# A nanobody against a Flavobacteriaceae HxlR family regulator

An arginine stands on a strand at the edge of this site, next to a loop whose two consecutive glycines leave the backbone open to a partner. The target is an HxlR family transcriptional regulator from Flavobacteriaceae, possibly just one domain of it, and the binder is a nanobody. All structures and binding outcomes here are computed predictions, and none is measured.

Target sequence: MSLIGTKWKPLILFHLLEGGLRSGVLQKKILGISNKMFTQTVRELEKDGLITRTVFPVVPPKVEYRLSPRGKSLEAILRSLDKWGLEDCKK

Starting nanobody: QVQLVESGGGLVRTGGSLRLSCAASGSISSLNQIKWYRQAPGLQREWIATIYSEGEVEYASSVEGRFTGSRENEETVYLYLNNLEPEDTAVYYCEVLDDYDDELYWGQGTQVTVSS

Co-folded model of the target and the binder:
């Protein structure tokens, strides 16, 4: 089934408003998201041009996500959704 | 476990400048990301800047153009505060991501007070 009513995309975007986050940290901030759903959602956001992915050449490799300029343009919408209760939809 | 010490705060007049530092110690082997936040009395914590491992800094719009972050080394970063205004009065905190356990650590904060 499609992700009708899913909150994952806006939640990920919201948490990136304070700068980029390592993938593990970002996922921890989204309570209830599975590894598979997290990976699928960030892949979709990247394809949508809303986030960028950086792989750091360290051992072990680290992955970081940031809002793209287009993703940053959604800040007002994302903050309005937060006031409306986006955070309360977790868990 | 990471221990963090912010320093460099103080009293300064409007238009003045300060340099804050965040020194990490303990078990950190590498600093991939450091964030600066501030909290004024009675207000929520406000994100100010993210300093990435490559030296790039991303700023909140409220401070862009006035504040400059830089990385000194793997254990120390700076935040240069220029053209300070009374609204910048707050306790400033650094937050460090520990690369080994993906845990976030905070320091005790350093007070910045800007007088008119």
């Amino acid at each position: 089934m499609s992700l009708i009513g899913t909150k994952w995309k806006p939640l990920i975007l919201f948490h990136l408003l304070e700068g980029g986050l390592r993938s593990g940290v970002l996922q921890k901030k989204i309570l209830g998201i599975s590894n598979k759903m997290f990976t699928q959602t960030v892949r979709e956001l990247e394809k949508d041009g809303l986030i960028t992915r950086t792989v750091f050449p360290v051992v072990p490799p680290k992955v970081e996500y940031r809002l793209s300029p287009r993703g940053k343009s959604l800040e007002a919408i994302l903050r309005s959704l937060d006031k409306w209760g986006l955070e309360d939809c977790k868990k | 476990q990471v221990q963090l010490v912010e320093s460099g705060g103080g009293l300064v007049r409007t238009g003045g400048s300060l340099r804050l530092s965040c020194a990490a110690s303990g078990s950190i082997s590498s600093l991939n990301q450091i964030k600066w936040y501030r909290q004024a009395p009675g207000l929520q914590r406000e994100w100010i800047a993210t300093i990435y491992s490559e030296g790039e800094v991303e700023y909140a719009s409220s401070v862009e153009g006035r504040f400059t972050g830089s990385r000194e080394n793997e254990e120390t970063v700076y935040l240069y505060l220029n053209n300070l205004e009374p609204e910048d009065t707050a306790v400033y905190y650094c937050e460090v991501l520990d690369d080994y356990d993906d845990e976030l650590y905070w320091g005790q904060g350093t007070q910045v007070t800007v007088s008119s």

Numbering runs sequentially along each chain, without an antibody scheme. The target's arginine is R66, on the same strand as K62 and E64, and its glycine loop runs from E18 to R22. In the starting model, the nanobody's Q33, K35, W47, T50 and Y52 hydrogen-bond to that loop's backbone, while its E56, E58, D99 and E103 pair with target R66, K72, R22 and K28, respectively. Each step makes substitutions in the working design, the best nanobody so far, and is judged against it.

## Step 1: Positions 32, 52 and 101

Introducing N to Q at position 32, Y to A at position 52 and D to Q at position 101 decreases predicted affinity. Of the three, only Y52, in CDR2, has steady contacts, hydrogen-bonding to the target's G20 backbone and lying against G20 and R66. Alanine would leave that space largely empty, but the variant cannot be placed reliably and no single substitution can be blamed.

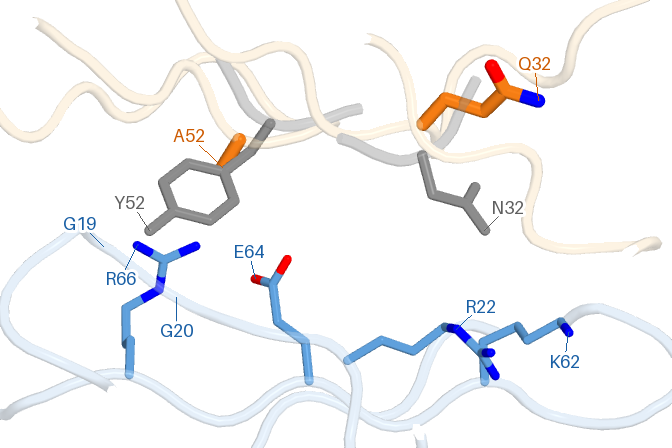
Y to A at 52 and N to Q at 32 near target G20, K62 and R66, with old side chains gray, new ones orange and target residues blue. Each close-up shows one of several predicted models, with close polar atoms joined by dashes; the text follows the consensus of the predictions, so the two can differ.

## Step 2: Position 54

Following E to D at position 54, modelled affinity falls sharply. E54, in CDR2, only grazes target R66, and aspartate keeps its charge on a shorter arm. The variant has no dependable binding mode, and so slight a contact does not explain the loss.

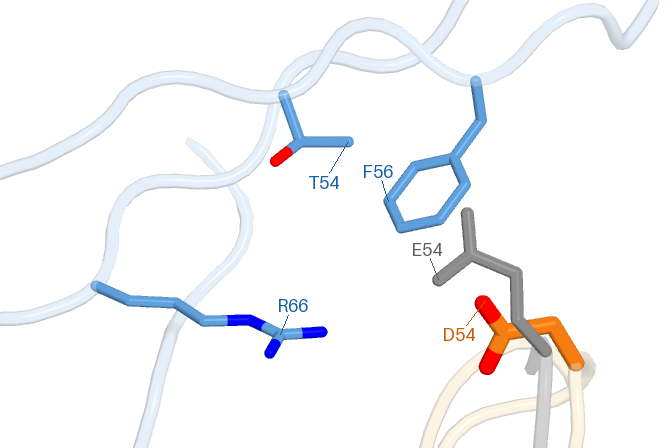
E to D at 54, laid onto the earlier pose, with target T54, F56 and R66.

## Step 3: Position 103

For E to Y at position 103, the predicted outcome is a loss of affinity. This CDR3 glutamate forms a salt bridge with K28, on a target helix. Tyrosine cannot supply the charge, a plausible cause, although the variant's placement is too uncertain to confirm it.

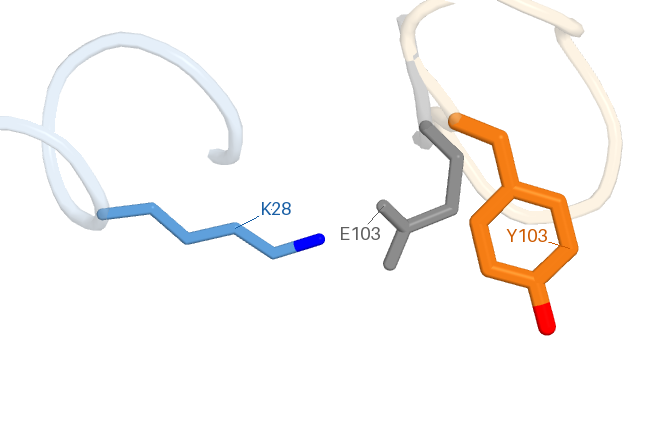
E to Y at 103, laid onto the earlier pose, beside target K28.

## Step 4: Positions 52, 53 and 101

With Y to S at position 52, S to N at position 53 and D to N at position 101, the computed verdict is a large loss. Neither S53 nor D101 holds a steady contact, whereas serine at 52 gives up the ring that spans target G20 and R66. That is a reasonable suspect, but the substitutions come together and yield no trustworthy complex.

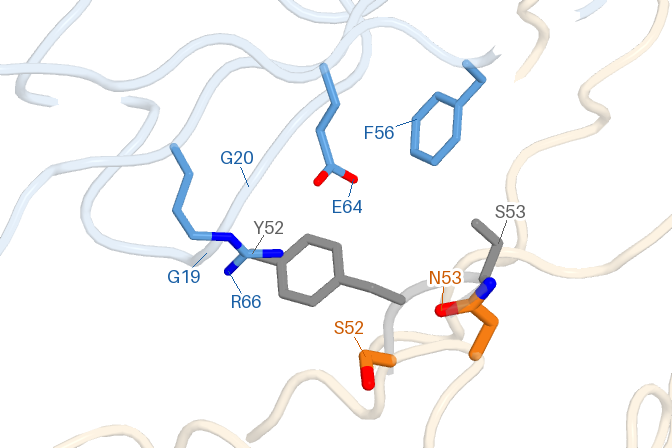
Y to S at 52 and S to N at 53, with target G20, F56, E64 and R66.

## Step 5: Positions 33, 52 and 58

Together, Q to I at position 33, Y to M at position 52 and E to D at position 58 are a large improvement for predicted binding. In CDR1, Q33 gives up hydrogen bonds to target G20 and E64, and isoleucine settles against L21 and E64. M52 loses the tyrosine's hydrogen bond but touches E64 as well as G20 and R66.

Where E58 pairs only with target K72, the shorter D58 rests on G19 and bridges both R66 and K72. The binder's S53 also gains contact with F56 and a hydrogen bond to E64. Closer nonpolar packing and a better placed charge could both contribute. All three substitutions enter the working design.

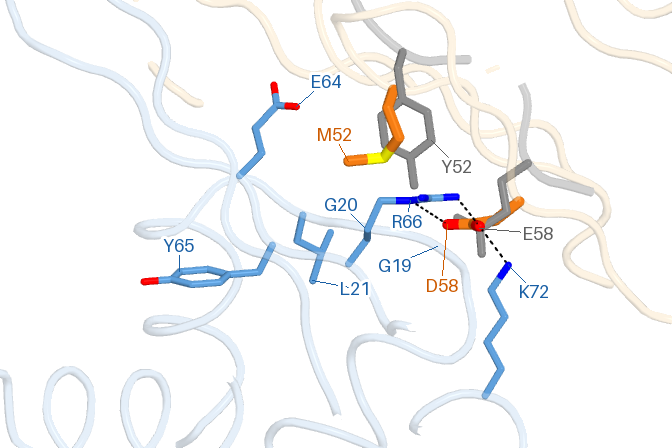
Y to M at 52 and E to D at 58, among target G19, G20, E64, R66 and K72.

## Step 6: Positions 33, 52 and 58

Given I to L at position 33, M to F at position 52 and D to L at position 58, expected binding drops steeply. L33 keeps the isoleucine's contacts, while F52 retains target G20 and R66 but loses E64. L58 still meets G19, as the binder's W47 now does, but both salt bridges vanish. The lost charge is a likely contributor, though this step does not isolate it.

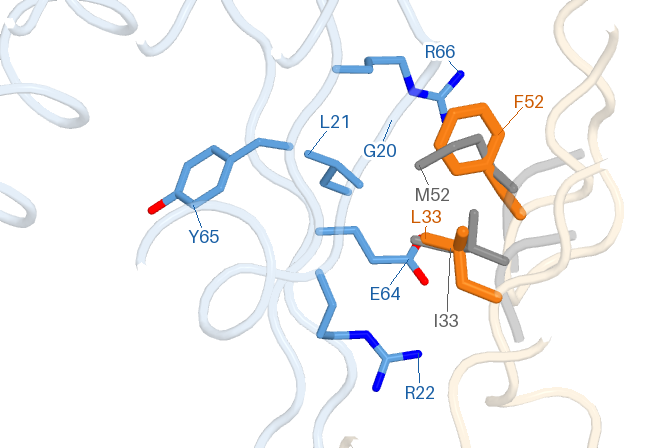
M to F at 52 and I to L at 33, with target G20, L21, E64 and R66.

## Step 7: Position 53

Introducing S to N at position 53 lowers predicted affinity. Asparagine stays against target F56 but loses the serine's hydrogen bond to E64. The small hydroxyl apparently suits a spacing that the longer amide cannot match.

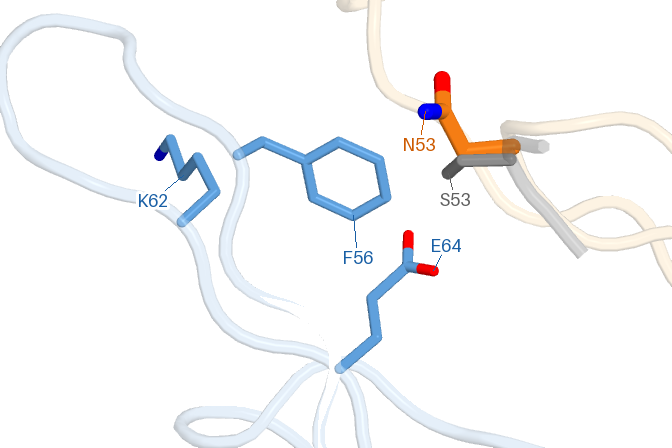
S to N at 53, beside target F56, K62 and E64.

## Step 8: Position 52

Following M to Y at position 52, modelled affinity is roughly maintained. Tyrosine recovers its hydrogen bond to target G20 and no longer touches E64. Elsewhere, the binder's E54 pairs with R66, D99 makes a backbone hydrogen bond to K62, and D102 meets V25. In exchange, I33 leaves target L21, and S53 loses both F56 and E64.

These trades seem to cancel, suggesting that the gain in step 5 owes more to positions 33 and 58, singly or together. The working design keeps methionine.

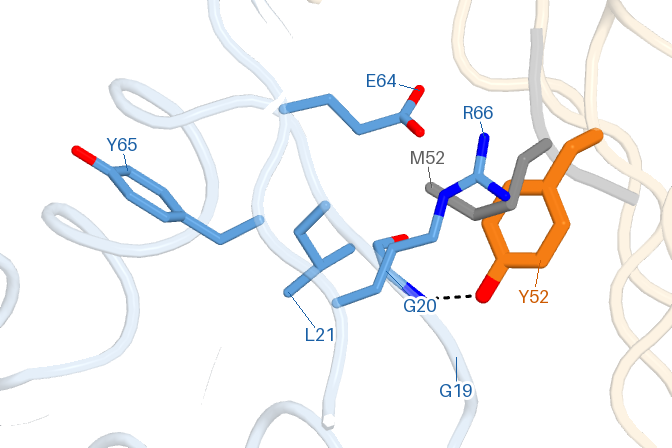
M to Y at 52, with target G20, L21, E64 and R66.

## Step 9: Positions 33, 50 and 102

For I to M at position 33, T to R at position 50 and D to Y at position 102, the prediction is a large loss of affinity. I33 lies against target L21 and E64, T50 bonds to the E18 backbone and touches G19, and D102 pairs with R22. Arginine may crowd the glycine loop and tyrosine removes a charge, but the variant finds no convincing fit to check either idea against.

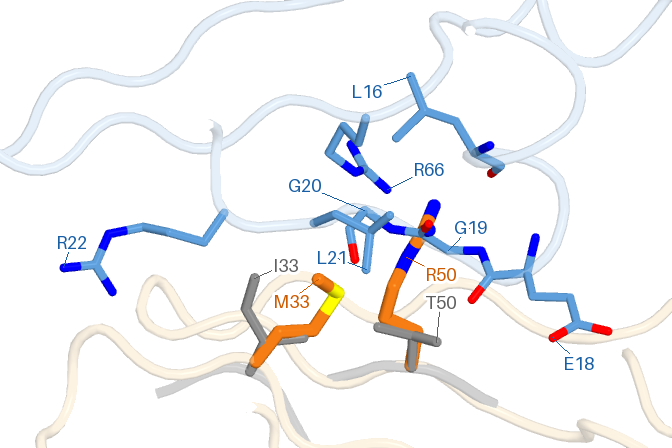
T to R at 50 and I to M at 33, laid onto the earlier pose, with target E18, G19, G20 and L21.

## Step 10: Positions 50, 53 and 102

With T to S at position 50, S to L at position 53 and D to W at position 102, the computed verdict is a heavy loss. Serine keeps a hydroxyl but lacks the threonine's methyl group. Leucine cannot hydrogen-bond to target E64 through its side chain, and tryptophan cannot form the salt bridge with R22. The variant's orientation is unresolved, and these costs cannot be separated.

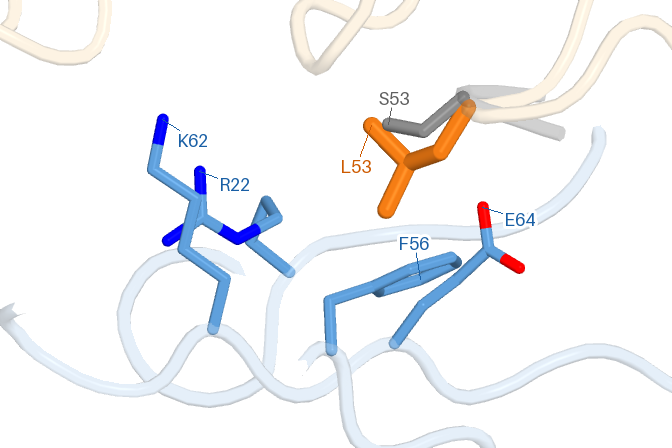
S to L at 53, near target R22, F56, K62 and E64.

## Step 11: Positions 32, 99 and 102

Combined, N to Q at position 32, D to Y at position 99 and D to I at position 102 are a major setback for predicted binding. In the working design, N32 hydrogen-bonds to target K62, D99 pairs with R22 and K62, and D102 with R22. No reliable complex emerges, but stripping two CDR3 carboxylates from this basic patch is a plausible cause.

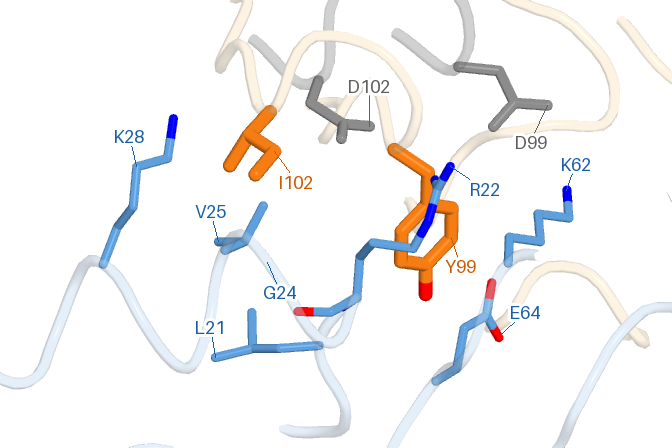
D to Y at 99 and D to I at 102, laid onto the earlier pose, with target R22, V25, K28 and K62.

## Step 12: Position 29

Given S to D at position 29, expected binding rises. This CDR1 serine has no steady contact, whereas aspartate forms a salt bridge with target K62. A previously idle position now complements the basic surface, which probably explains the gain. D29 joins the working design.

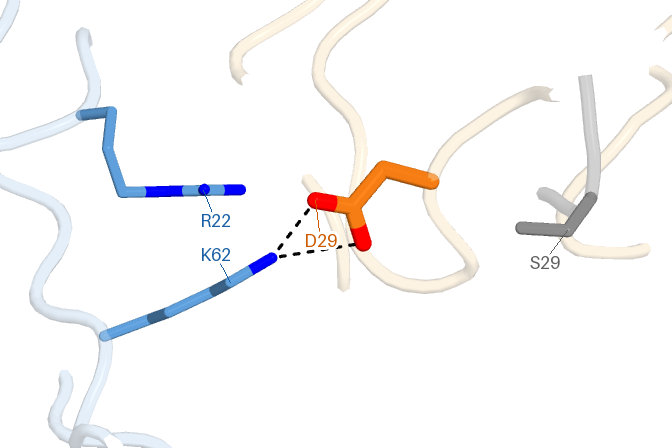
S to D at 29, with the old binder laid onto the new pose, near target R22 and K62.

## Step 13: Position 56

Introducing E to L at position 56 reduces predicted affinity. The CDR2 glutamate now lies along target R66, and leucine only brushes it. Even without a salt bridge, a long acidic side chain seems a better neighbor for the arginine than a branched, nonpolar one.

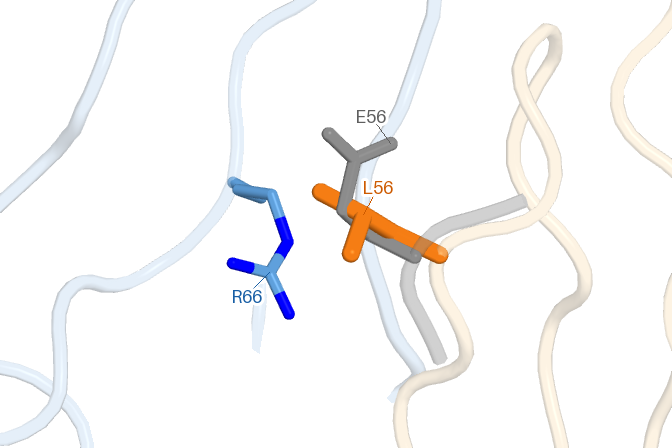
E to L at 56, beside target R66.

## Step 14: Position 57

Following V to N at position 57, modelled affinity decreases. Valine makes only a glancing contact with target R66. N57 gains a backbone hydrogen bond to it, but the binder's E56 loses its own contact with the arginine. The substitution may shift this part of CDR2, at a cost the new bond does not repay.

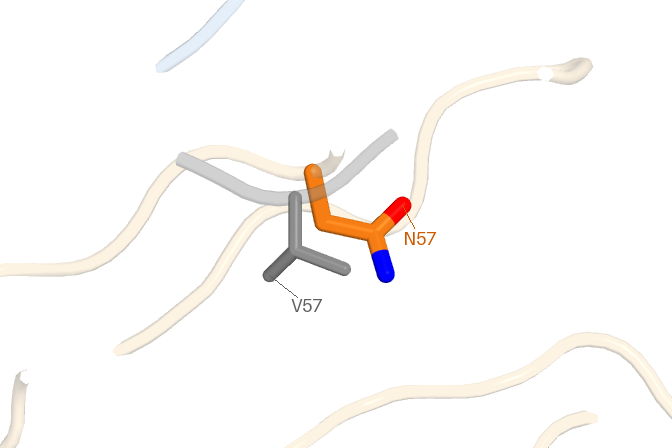
V to N at 57, with no target residue close enough to be drawn.

## Step 15: Position 58

For D to T at position 58, the predicted outcome is a large loss of affinity. In the current model, D58 rests on target G19, hydrogen-bonds to the G20 backbone and pairs with R66. Threonine keeps only the G19 contact. The binder's S53 gains a hydrogen bond to R22, and D99 a salt bridge with K62, yet these apparently cannot replace a carboxylate linking loop and strand.

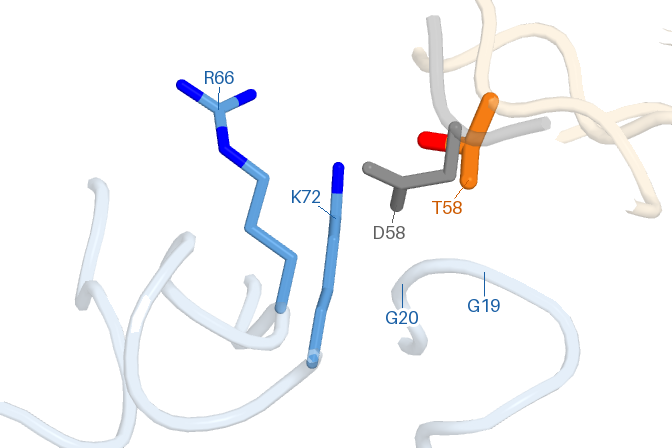
D to T at 58, with target G19, G20, R66 and K72.

## Step 16: Position 58

With D to I at position 58, the computed verdict is a severe loss. Isoleucine merely skims target G19, G20, R66 and K72, and the binder's E56 also parts from R66. Since both a polar and a nonpolar replacement fare badly on their own, the aspartate's charge probably matters, although their shared branching could hurt too.

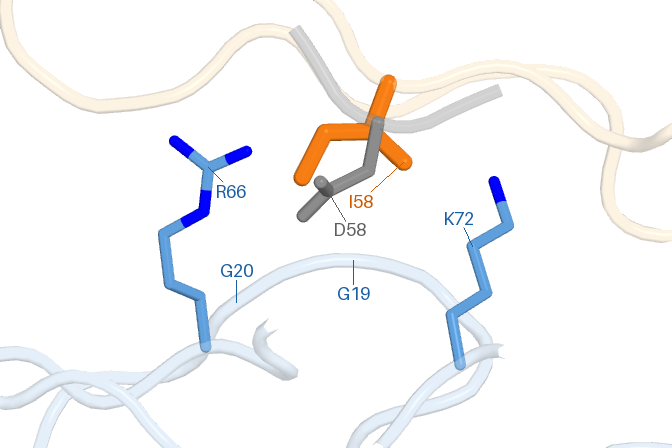
D to I at 58, with target G19, G20, R66 and K72.

## Step 17: Positions 29, 50 and 52

Together, D to W at position 29, T to H at position 50 and M to L at position 52 are a large setback for predicted binding. Tryptophan forfeits the salt bridge with target K62, histidine brings a ring to where threonine meets E18 and G19, and leucine has less reach than methionine. The variant cannot be positioned with confidence, so each one's share is unknown.

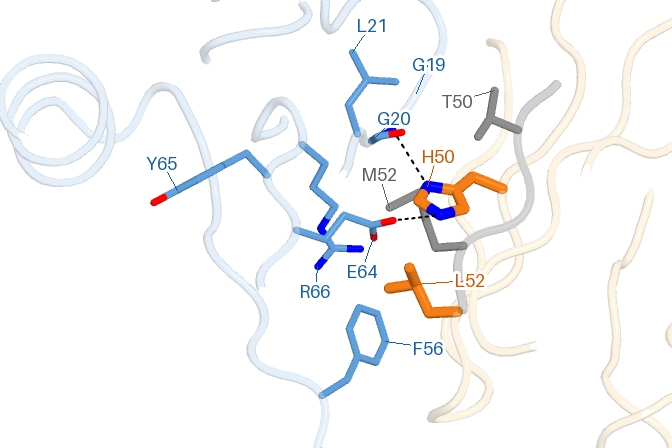
M to L at 52 and T to H at 50, with target G19, G20, E64 and R66.

## What this target wants from a binder

The best design is the one from step 12, carrying D29, I33, M52 and D58. It is predicted to bind far better than the starting nanobody, with moderate confidence in the interface.

Final nanobody: QVQLVESGGGLVRTGGSLRLSCAASGSIDSLNIIKWYRQAPGLQREWIATIMSEGEVDYASSVEGRFTGSRENEETVYLYLNNLEPEDTAVYYCEVLDDYDDELYWGQGTQVTVSS

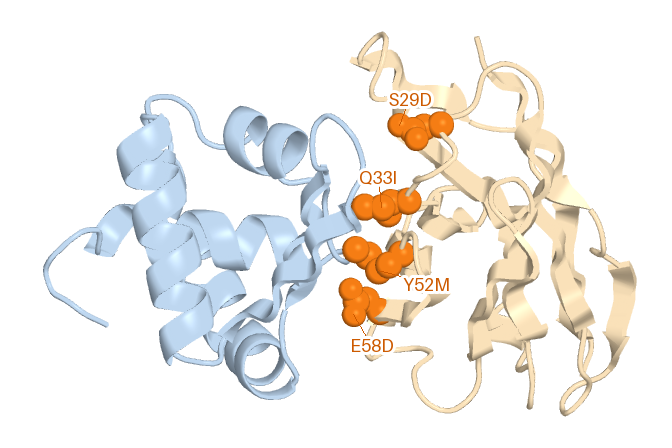
The whole final complex, with the target pale blue, the binder pale orange and side chains that differ from the start as orange spheres.

The predictions favor acidic side chains facing the target's basic residues. The clearest case is aspartate at binder position 58, between the glycine loop and R66, followed by aspartate at 29 for K62 and glutamate at 56 along R66. In the final model, CDR3 adds D99 against R22 and D102 against K28, though neither is tested alone.

Between these charges, the models favor close packing: isoleucine at 33 against target L21, methionine or tyrosine at 52 across G20 and R66, and a small serine at 53 that touches F56 and bonds to E64. The binder's K35, Y37, W47 and T50 hold target E18, mostly through its backbone, while L31 covers F56, V58 and K62, and L97 meets V25.

The main thing to avoid, by these predictions, is trading an interface carboxylate for a neutral or bulky side chain. Enlarging 53 also costs predicted affinity, as do modest substitutions at 54 and 57, where the contacts look marginal. Shrinking 52 and replacing T50 appear only in losing combinations, so those warnings are less certain.